# Fitting a nanobody to ribonuclease P protein

A phenylalanine juts from a helix of the ribonuclease P protein component from Actinomycetota, beside strands bearing more hydrophobic side chains. This patch is the target for a nanobody. Every structure and binding change described here is a computational prediction, not an observation.

Target sequence: MTRANGVQVQSRDVQRVFDEGRPVHGRRVVVFLASGTGAAAFVAGRKVGNAVTRNRARRILRAAWLEVAPGIGNGHDAVLVAREAIRGAKTQDLVAEMTQLLRGEITHP

Starting nanobody: QVQLVESGGALVQPGGSLRLSCAASGFDVEFYKTRWYRQAPGKEREWVAGMGPVLGVTSYEDSVKGRFTISRDDARNTVYLQMNSLKPEDTAVYYCNVDLDRDYWGQGTQVTVSS

Modelled complex:
Amino acid sequence: MTRANGVQVQSRDVQRVFDEGRPVHGRRVVVFLASGTGAAAFVAGRKVGNAVTRNRARRILRAAWLEVAPGIGNGHDAVLVAREAIRGAKTQDLVAEMTQLLRGEITHP
Amino acid sequence: QVQLVESGGALVQPGGSLRLSCAASGFDVEFYKTRWYRQAPGKEREWVAGMGPVLGVTSYEDSVKGRFTISRDDARNTVYLQMNSLKPEDTAVYYCNVDLDRDYWGQGTQVTVSS
């Protein structure tokens, strides 16, 4: 689990976000949000594909989250879970999807 | 529409085994906390076992630990309860439960453990 600044987050923080957060369902990603300090983790299971495909999925999620996260602020911890449909997607597809999914969480300056 | 349909309840002798199924529709079981509860005649419904989202971390009520196993098949969108070494005190209606925006329950399936 990695914060937006690249700091590793412990596995118990992932479990807490799953337990306390509610899933926000996208086509390519499910986002769990819980109260927190801006930490994020990126999960890709076997249904996404082999190790190469899963690593690419996590990279795309991370890159997209880095673009979206500043608009949400630091009040949340997030776990982003890749869905099968992420295969073949580009970072900008996930930026657009995350922006739509989280529009209610975007703070006004 | 969210639906949970339990099946597999039966009459079994003490020491027997039974596998309950909970077929889910309207949501993906992978992303929600899922639970089994049971209710014996004249008693309140009690929690039996649970499984967390995604990673599938399991937990069990003390009296069933080592005998019951909760599991999930995400491709079939189904939650299971494998019950081994059944005792008369396991006799109950067993319910599947999920917490989405509120608690959803199935209709229940009757398990009877008797000579």

Numbering runs sequentially along each chain, with no antibody scheme. That phenylalanine is target F18, initially covered by P53, V54 and L55 of the binder's CDR2 loop. In CDR1, binder F31 and Y32 lie against the strands, while D28 and E30 form salt bridges. Each design modifies the best one so far, called the parent.

## The CDR1 rings

Do F31L, Y32M and V57T weaken binding? Yes, the prediction is much weaker. In the parent, F31 rests on target H25, V30 and F32, Y32 touches target P23 and hydrogen-bonds to H25, and V57 meets target Q15. The design has no reliable placement, perhaps because flat rings cover the strands better than leucine and methionine.

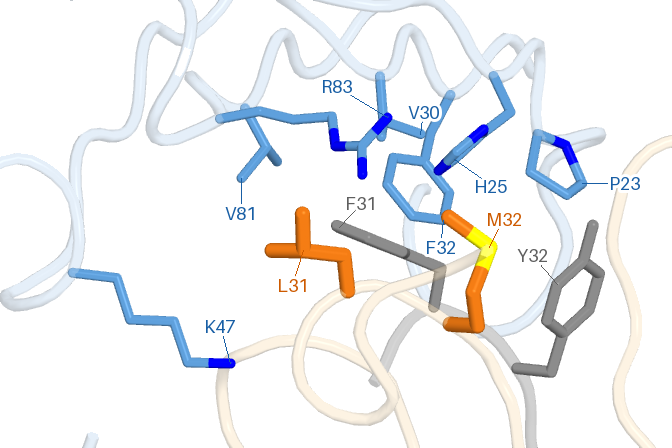
F31L and Y32M near target P23, H25, V30 and F32, with old side chains gray, new ones orange and target residues blue. The close-ups each come from a single predicted structure, whose polar contacts are dashed; the description keeps to bonds found in a majority of the models.

Do F31Y, L55E and V57I leave affinity intact? Yes, predicted affinity is about the same, and the parent stays. Y31 retains the strand contacts and I57 still meets target Q15, while E55 loses leucine's contact with target F18. Position 31 apparently has room for a hydroxyl.

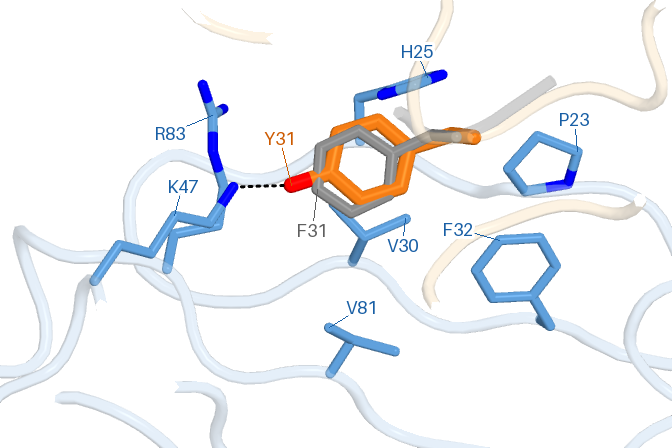
F31Y beside target H25, V30 and F32.

## CDR2 against the helix

Would P53G with V57T improve, impair or maintain binding? It likely impairs it severely. The parent's P53 nestles against target F18 and F32, with V57 on target Q15, but this design finds no convincing pose. Glycine removes proline's ring and probably loosens the loop.

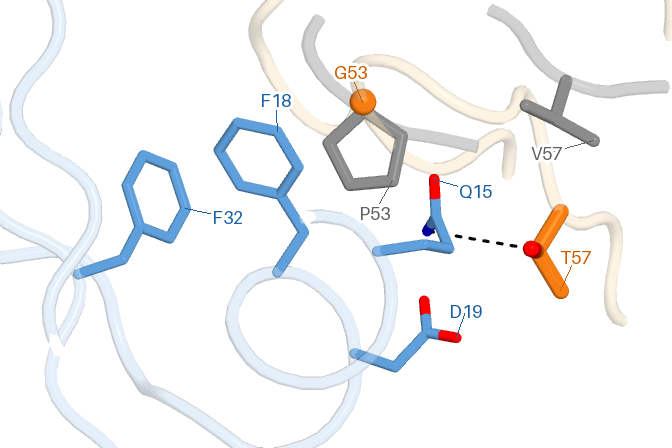
P53G and V57T near target Q15, F18 and F32.

What is the verdict on D28I with P53G: tighter, looser or the same? Much looser, by prediction. Isoleucine cannot replace D28's salt bridge to target R83, and no dependable pose emerges. Both glycine designs fail, casting suspicion on P53G without isolating it.

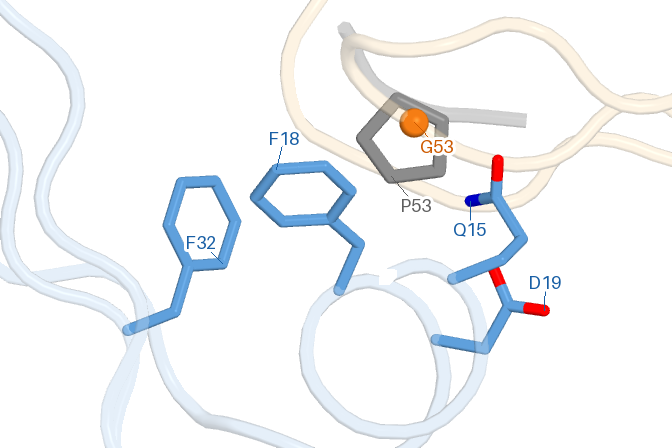
P53G beside target F18 and F32.

If we introduce V54F and V57L, does binding go down? Yes, predicted binding drops sharply. The parent's V54 fits among target F18, F32 and V81, and V57 touches target Q15. The larger replacements may crowd this arrangement, though their placement is too uncertain to tell.

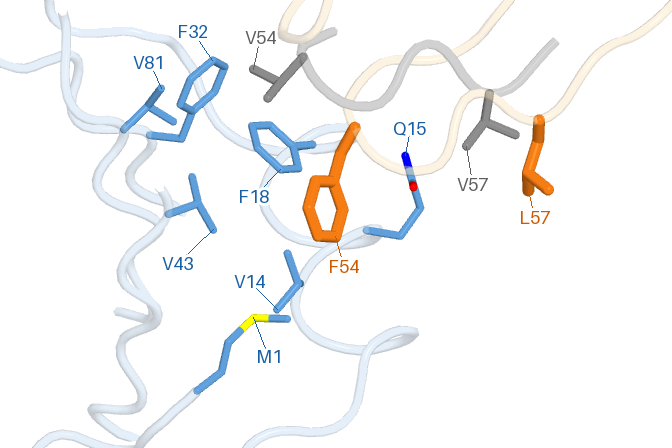
V54F and V57L near target Q15, F18, F32 and V81.

Do P53Y and V57Q weaken binding? Yes, greatly, according to the model. The parent's packing on target F18, F32 and Q15 gives way to an unresolved interface. With neither glycine nor tyrosine succeeding at 53, proline's compact, rigid shape may matter.

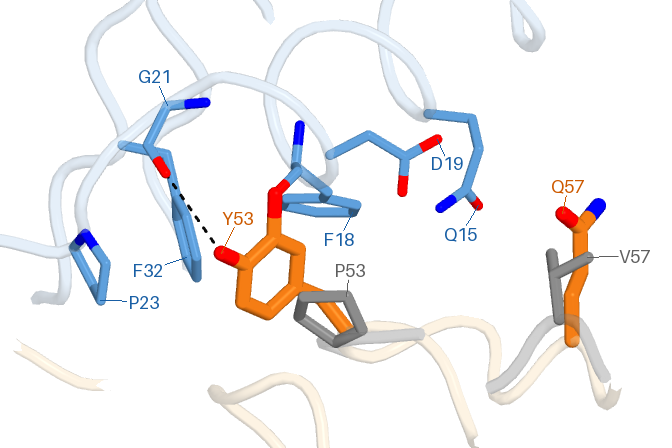
P53Y and V57Q near target Q15, F18 and F32.

## The strands and their charged rim

Does affinity survive F31I, Y32K and L55M? No, computed affinity falls steeply, with no trustworthy pose. Both rings over the target's strands disappear, along with the leucine on target F18. Isoleucine is still hydrophobic, so that property alone may be insufficient at 31, though the other changes could be responsible.

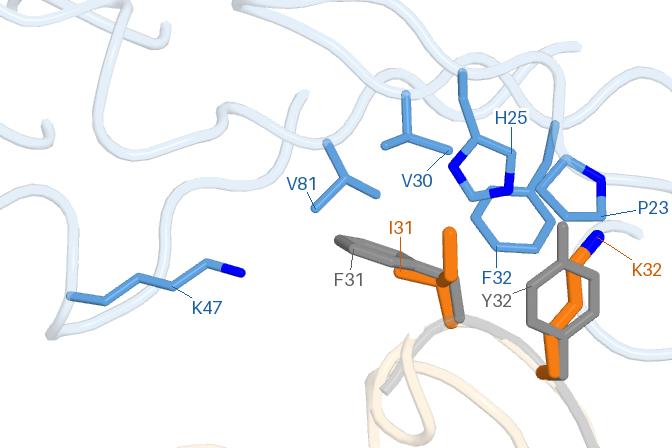
F31I and Y32K laid onto the parent's pose, near target P23, H25, V30 and F32.

Should F31D with Y32R improve, impair or maintain binding? It likely impairs it badly, and the model cannot settle on a placement. Charged groups replace the rings covering target P23, H25, V30 and F32. Burying charges on this largely nonpolar surface is probably costly because they must shed water.

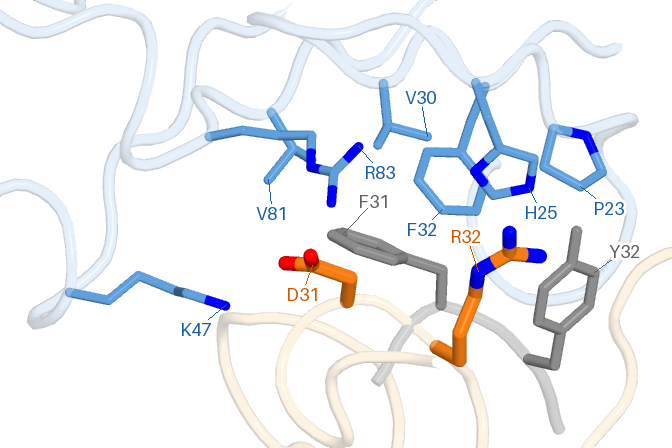
F31D and Y32R near target P23, H25, V30 and F32.

Is binding tighter, looser or the same with E30R and D99K? The prediction is looser. E30 pairs with target K47 in the parent, whereas D99, in CDR3, has no consistent partner. The new pose is uncertain, but turning two acids into bases plausibly repels target K47 and R83.

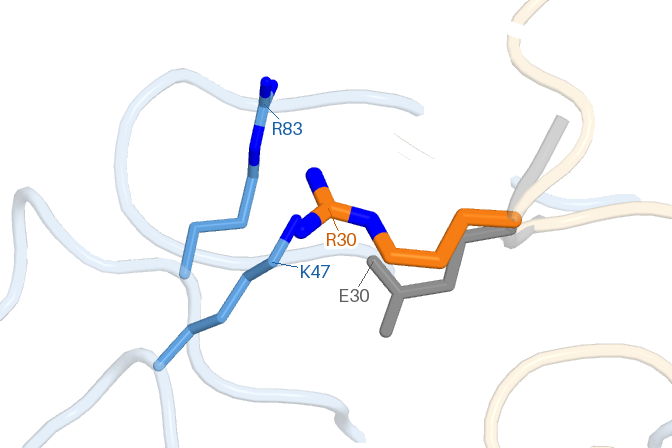
E30R near target K47 and R83.

## The hydrophobic patch around target F18

So if we introduce V54F and L55M, does binding go down? Yes, it is predicted to plunge. Both parent residues touch target F18, with V54 also reaching F32 and V81, and the replacements yield no credible pose. Phenylalanine at 54 is again a suspect, though again it has company.

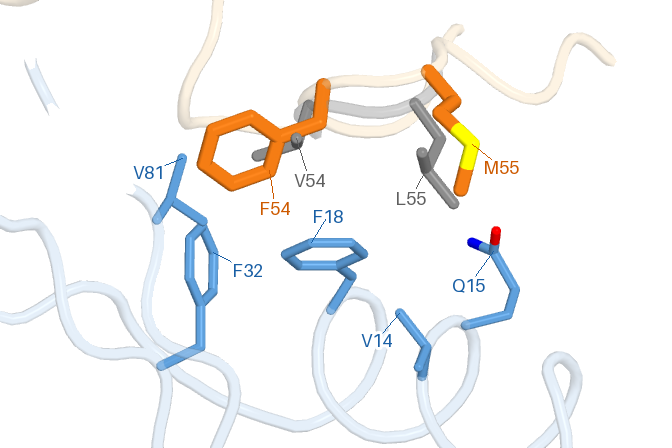
V54F and L55M laid onto the parent's pose, near target F18, F32 and V81.

Do D28E, Y32H and L55F weaken binding? No, they strengthen it in the prediction, and this design becomes the parent. E28 preserves the salt bridge to target R83. H32 stays on target P23, although tyrosine's contacts with H25 are absent here. F55 keeps target F18 and adds V43. That broader hydrophobic coverage could explain the gain, but the three changes share the credit.

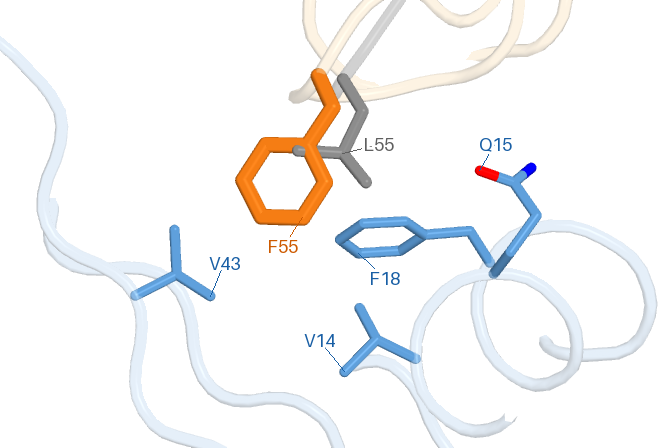
L55F beside target F18 and V43.

Do V54Y and F55Y leave affinity where it is? No, predicted affinity actually increases, and both changes carry forward into a new parent. Y54 keeps target F18 and V81 and trades F32 for V43, while Y55 holds F18 and releases V43. Tyrosine offers a broad ring with a polar tip. The contacts do not explain why it succeeds at 54 where phenylalanine designs fail; the hydroxyl or the different neighbors could matter.

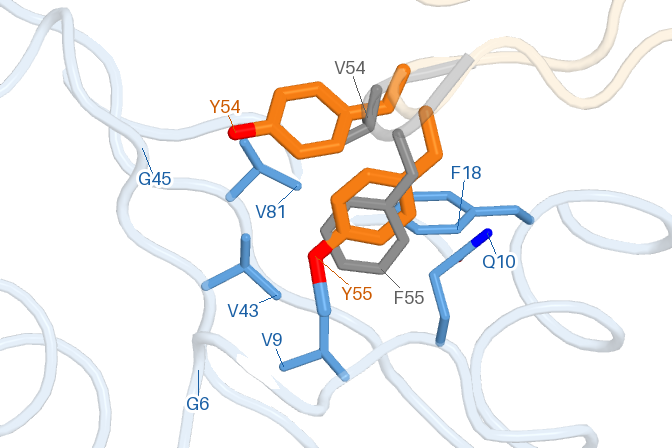
V54Y and F55Y near target F18, V43, G45 and V81.

## Across both loops

Would H32F, K33R and Y55G improve, impair or maintain binding? They likely impair it heavily. In the current parent, H32 touches target P23 and now hydrogen-bonds to H25, K33 bonds to the backbone of target D19, and Y55 covers target F18. No clear pose remains, possibly because phenylalanine lacks histidine's hydrogen-bonding groups and glycine offers no side chain to pack.

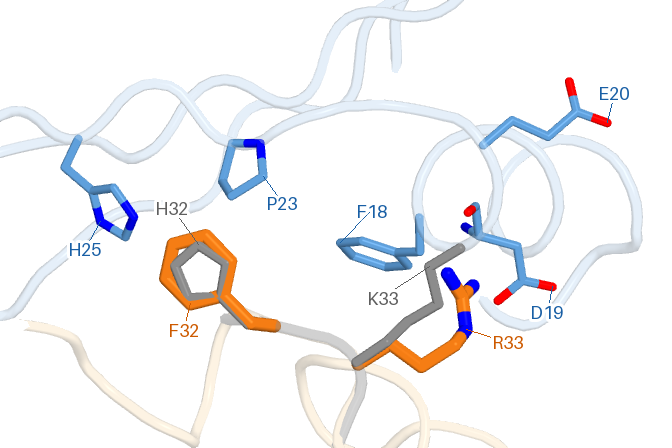
H32F and K33R laid onto the parent's pose, near target D19, P23 and H25.

Tighter, looser or the same for F31W, Y54A and V57M? Looser, the model says. W31 keeps its strand contacts and adds target V81 and R83, while M57 gains a backbone hydrogen bond with target Q15. However, A54 touches only target F18 and F32, giving up V43 and V81. Binder Y55 shifts from target F18 to V43 and G45, and H32 loses its bond to target H25. The new contacts apparently fail to repay those losses.

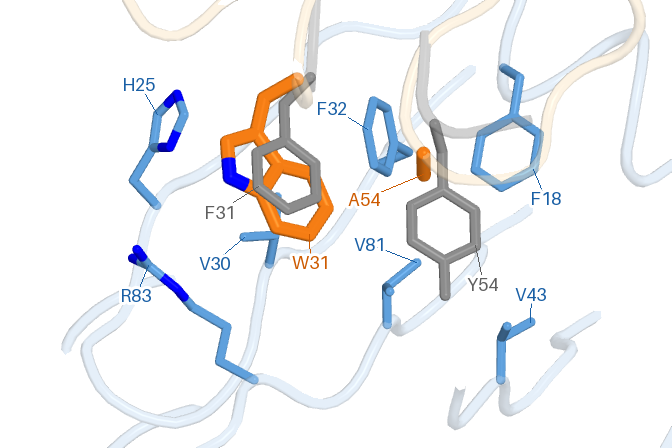
F31W and Y54A among target F18, H25, F32, V43, V81 and R83.

If we make Y54K, Y55E and V57P, does binding go down? Yes, a large drop is predicted, with no well-defined pose. Charges replace the rings on target F18, probably a poor match for a hydrophobic patch. Proline, replacing the valine on target Q15, may also distort the backbone.

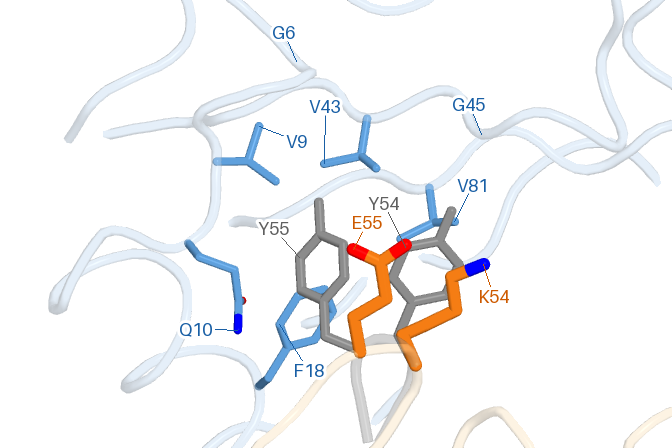
Y54K and Y55E laid onto the parent's pose, near target F18, V43 and V81.

Do E28D and Y54V weaken binding? Yes, modelled binding is far weaker. Yet D28 still pairs with target R83, V54 returns to target F18, F32 and V81, and Y55 picks up target V43. Valine may fill the patch less fully than tyrosine, but the contacts hardly explain so large a loss, and the shorter acid could contribute.

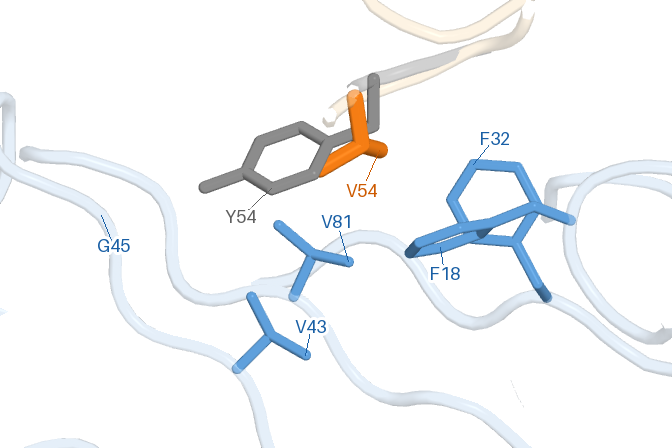
Y54V among target F18, F32, V43 and V81.

Do E28Y and F31V leave affinity intact? No, expected affinity drops a long way, and the placement becomes unreliable. Tyrosine lacks the charge that pairs with target R83, and valine is probably too short to span target H25, V30 and F32.

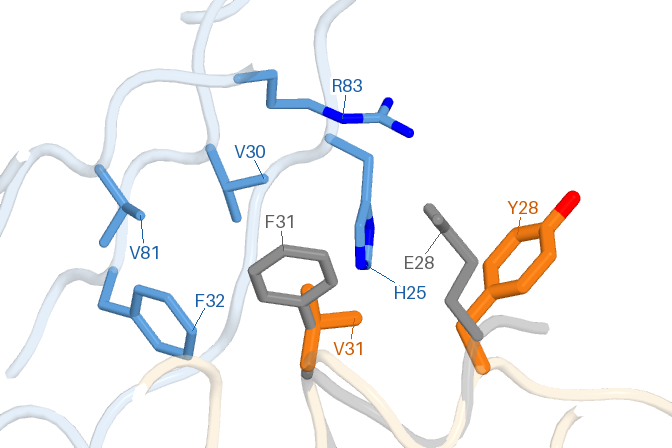
F31V and E28Y near target H25, V30, F32 and R83.

## What this target wants

The best design carries D28E, Y32H, V54Y and L55Y. It is predicted to bind far better than the start, with moderate confidence in its interface.

Its sequence: QVQLVESGGALVQPGGSLRLSCAASGFEVEFHKTRWYRQAPGKEREWVAGMGPYYGVTSYEDSVKGRFTISRDDARNTVYLQMNSLKPEDTAVYYCNVDLDRDYWGQGTQVTVSS

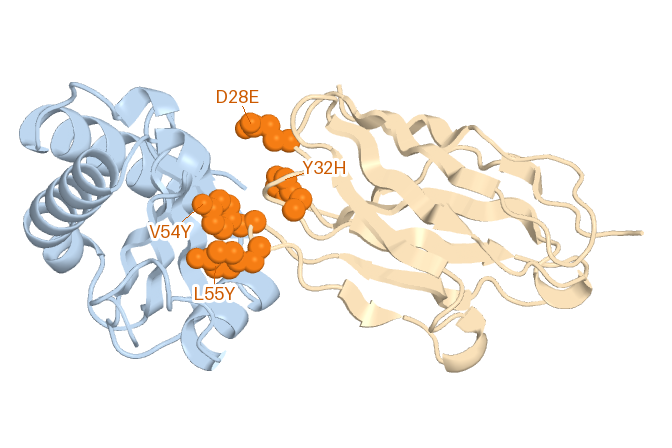
The final complex, with the target pale blue, the binder pale orange and side chains that differ from the start as orange spheres.

The predictions favor rings over the hydrophobic center. In CDR2, that means P53 followed by tyrosines at 54 and 55 around target F18, with Y54 reaching target V43 and V81. In CDR1, it means phenylalanine, or probably tyrosine, at 31 against target H25, V30 and F32, and a hydrogen-bonding ring such as histidine at 32.

At the rim, they favor acids at binder 28 and 30 facing target R83 and K47, lysine at 33 by the target's D19 backbone, and valine or isoleucine at 57 on target Q15. They disfavor glycine at 53 or 55, nonaromatic residues at 31 and 32, charge at 54, and basic residues replacing the binder's acids. Phenylalanine at 54 is no safe substitute for tyrosine. Because every design combines changes, each single-position preference remains an inference.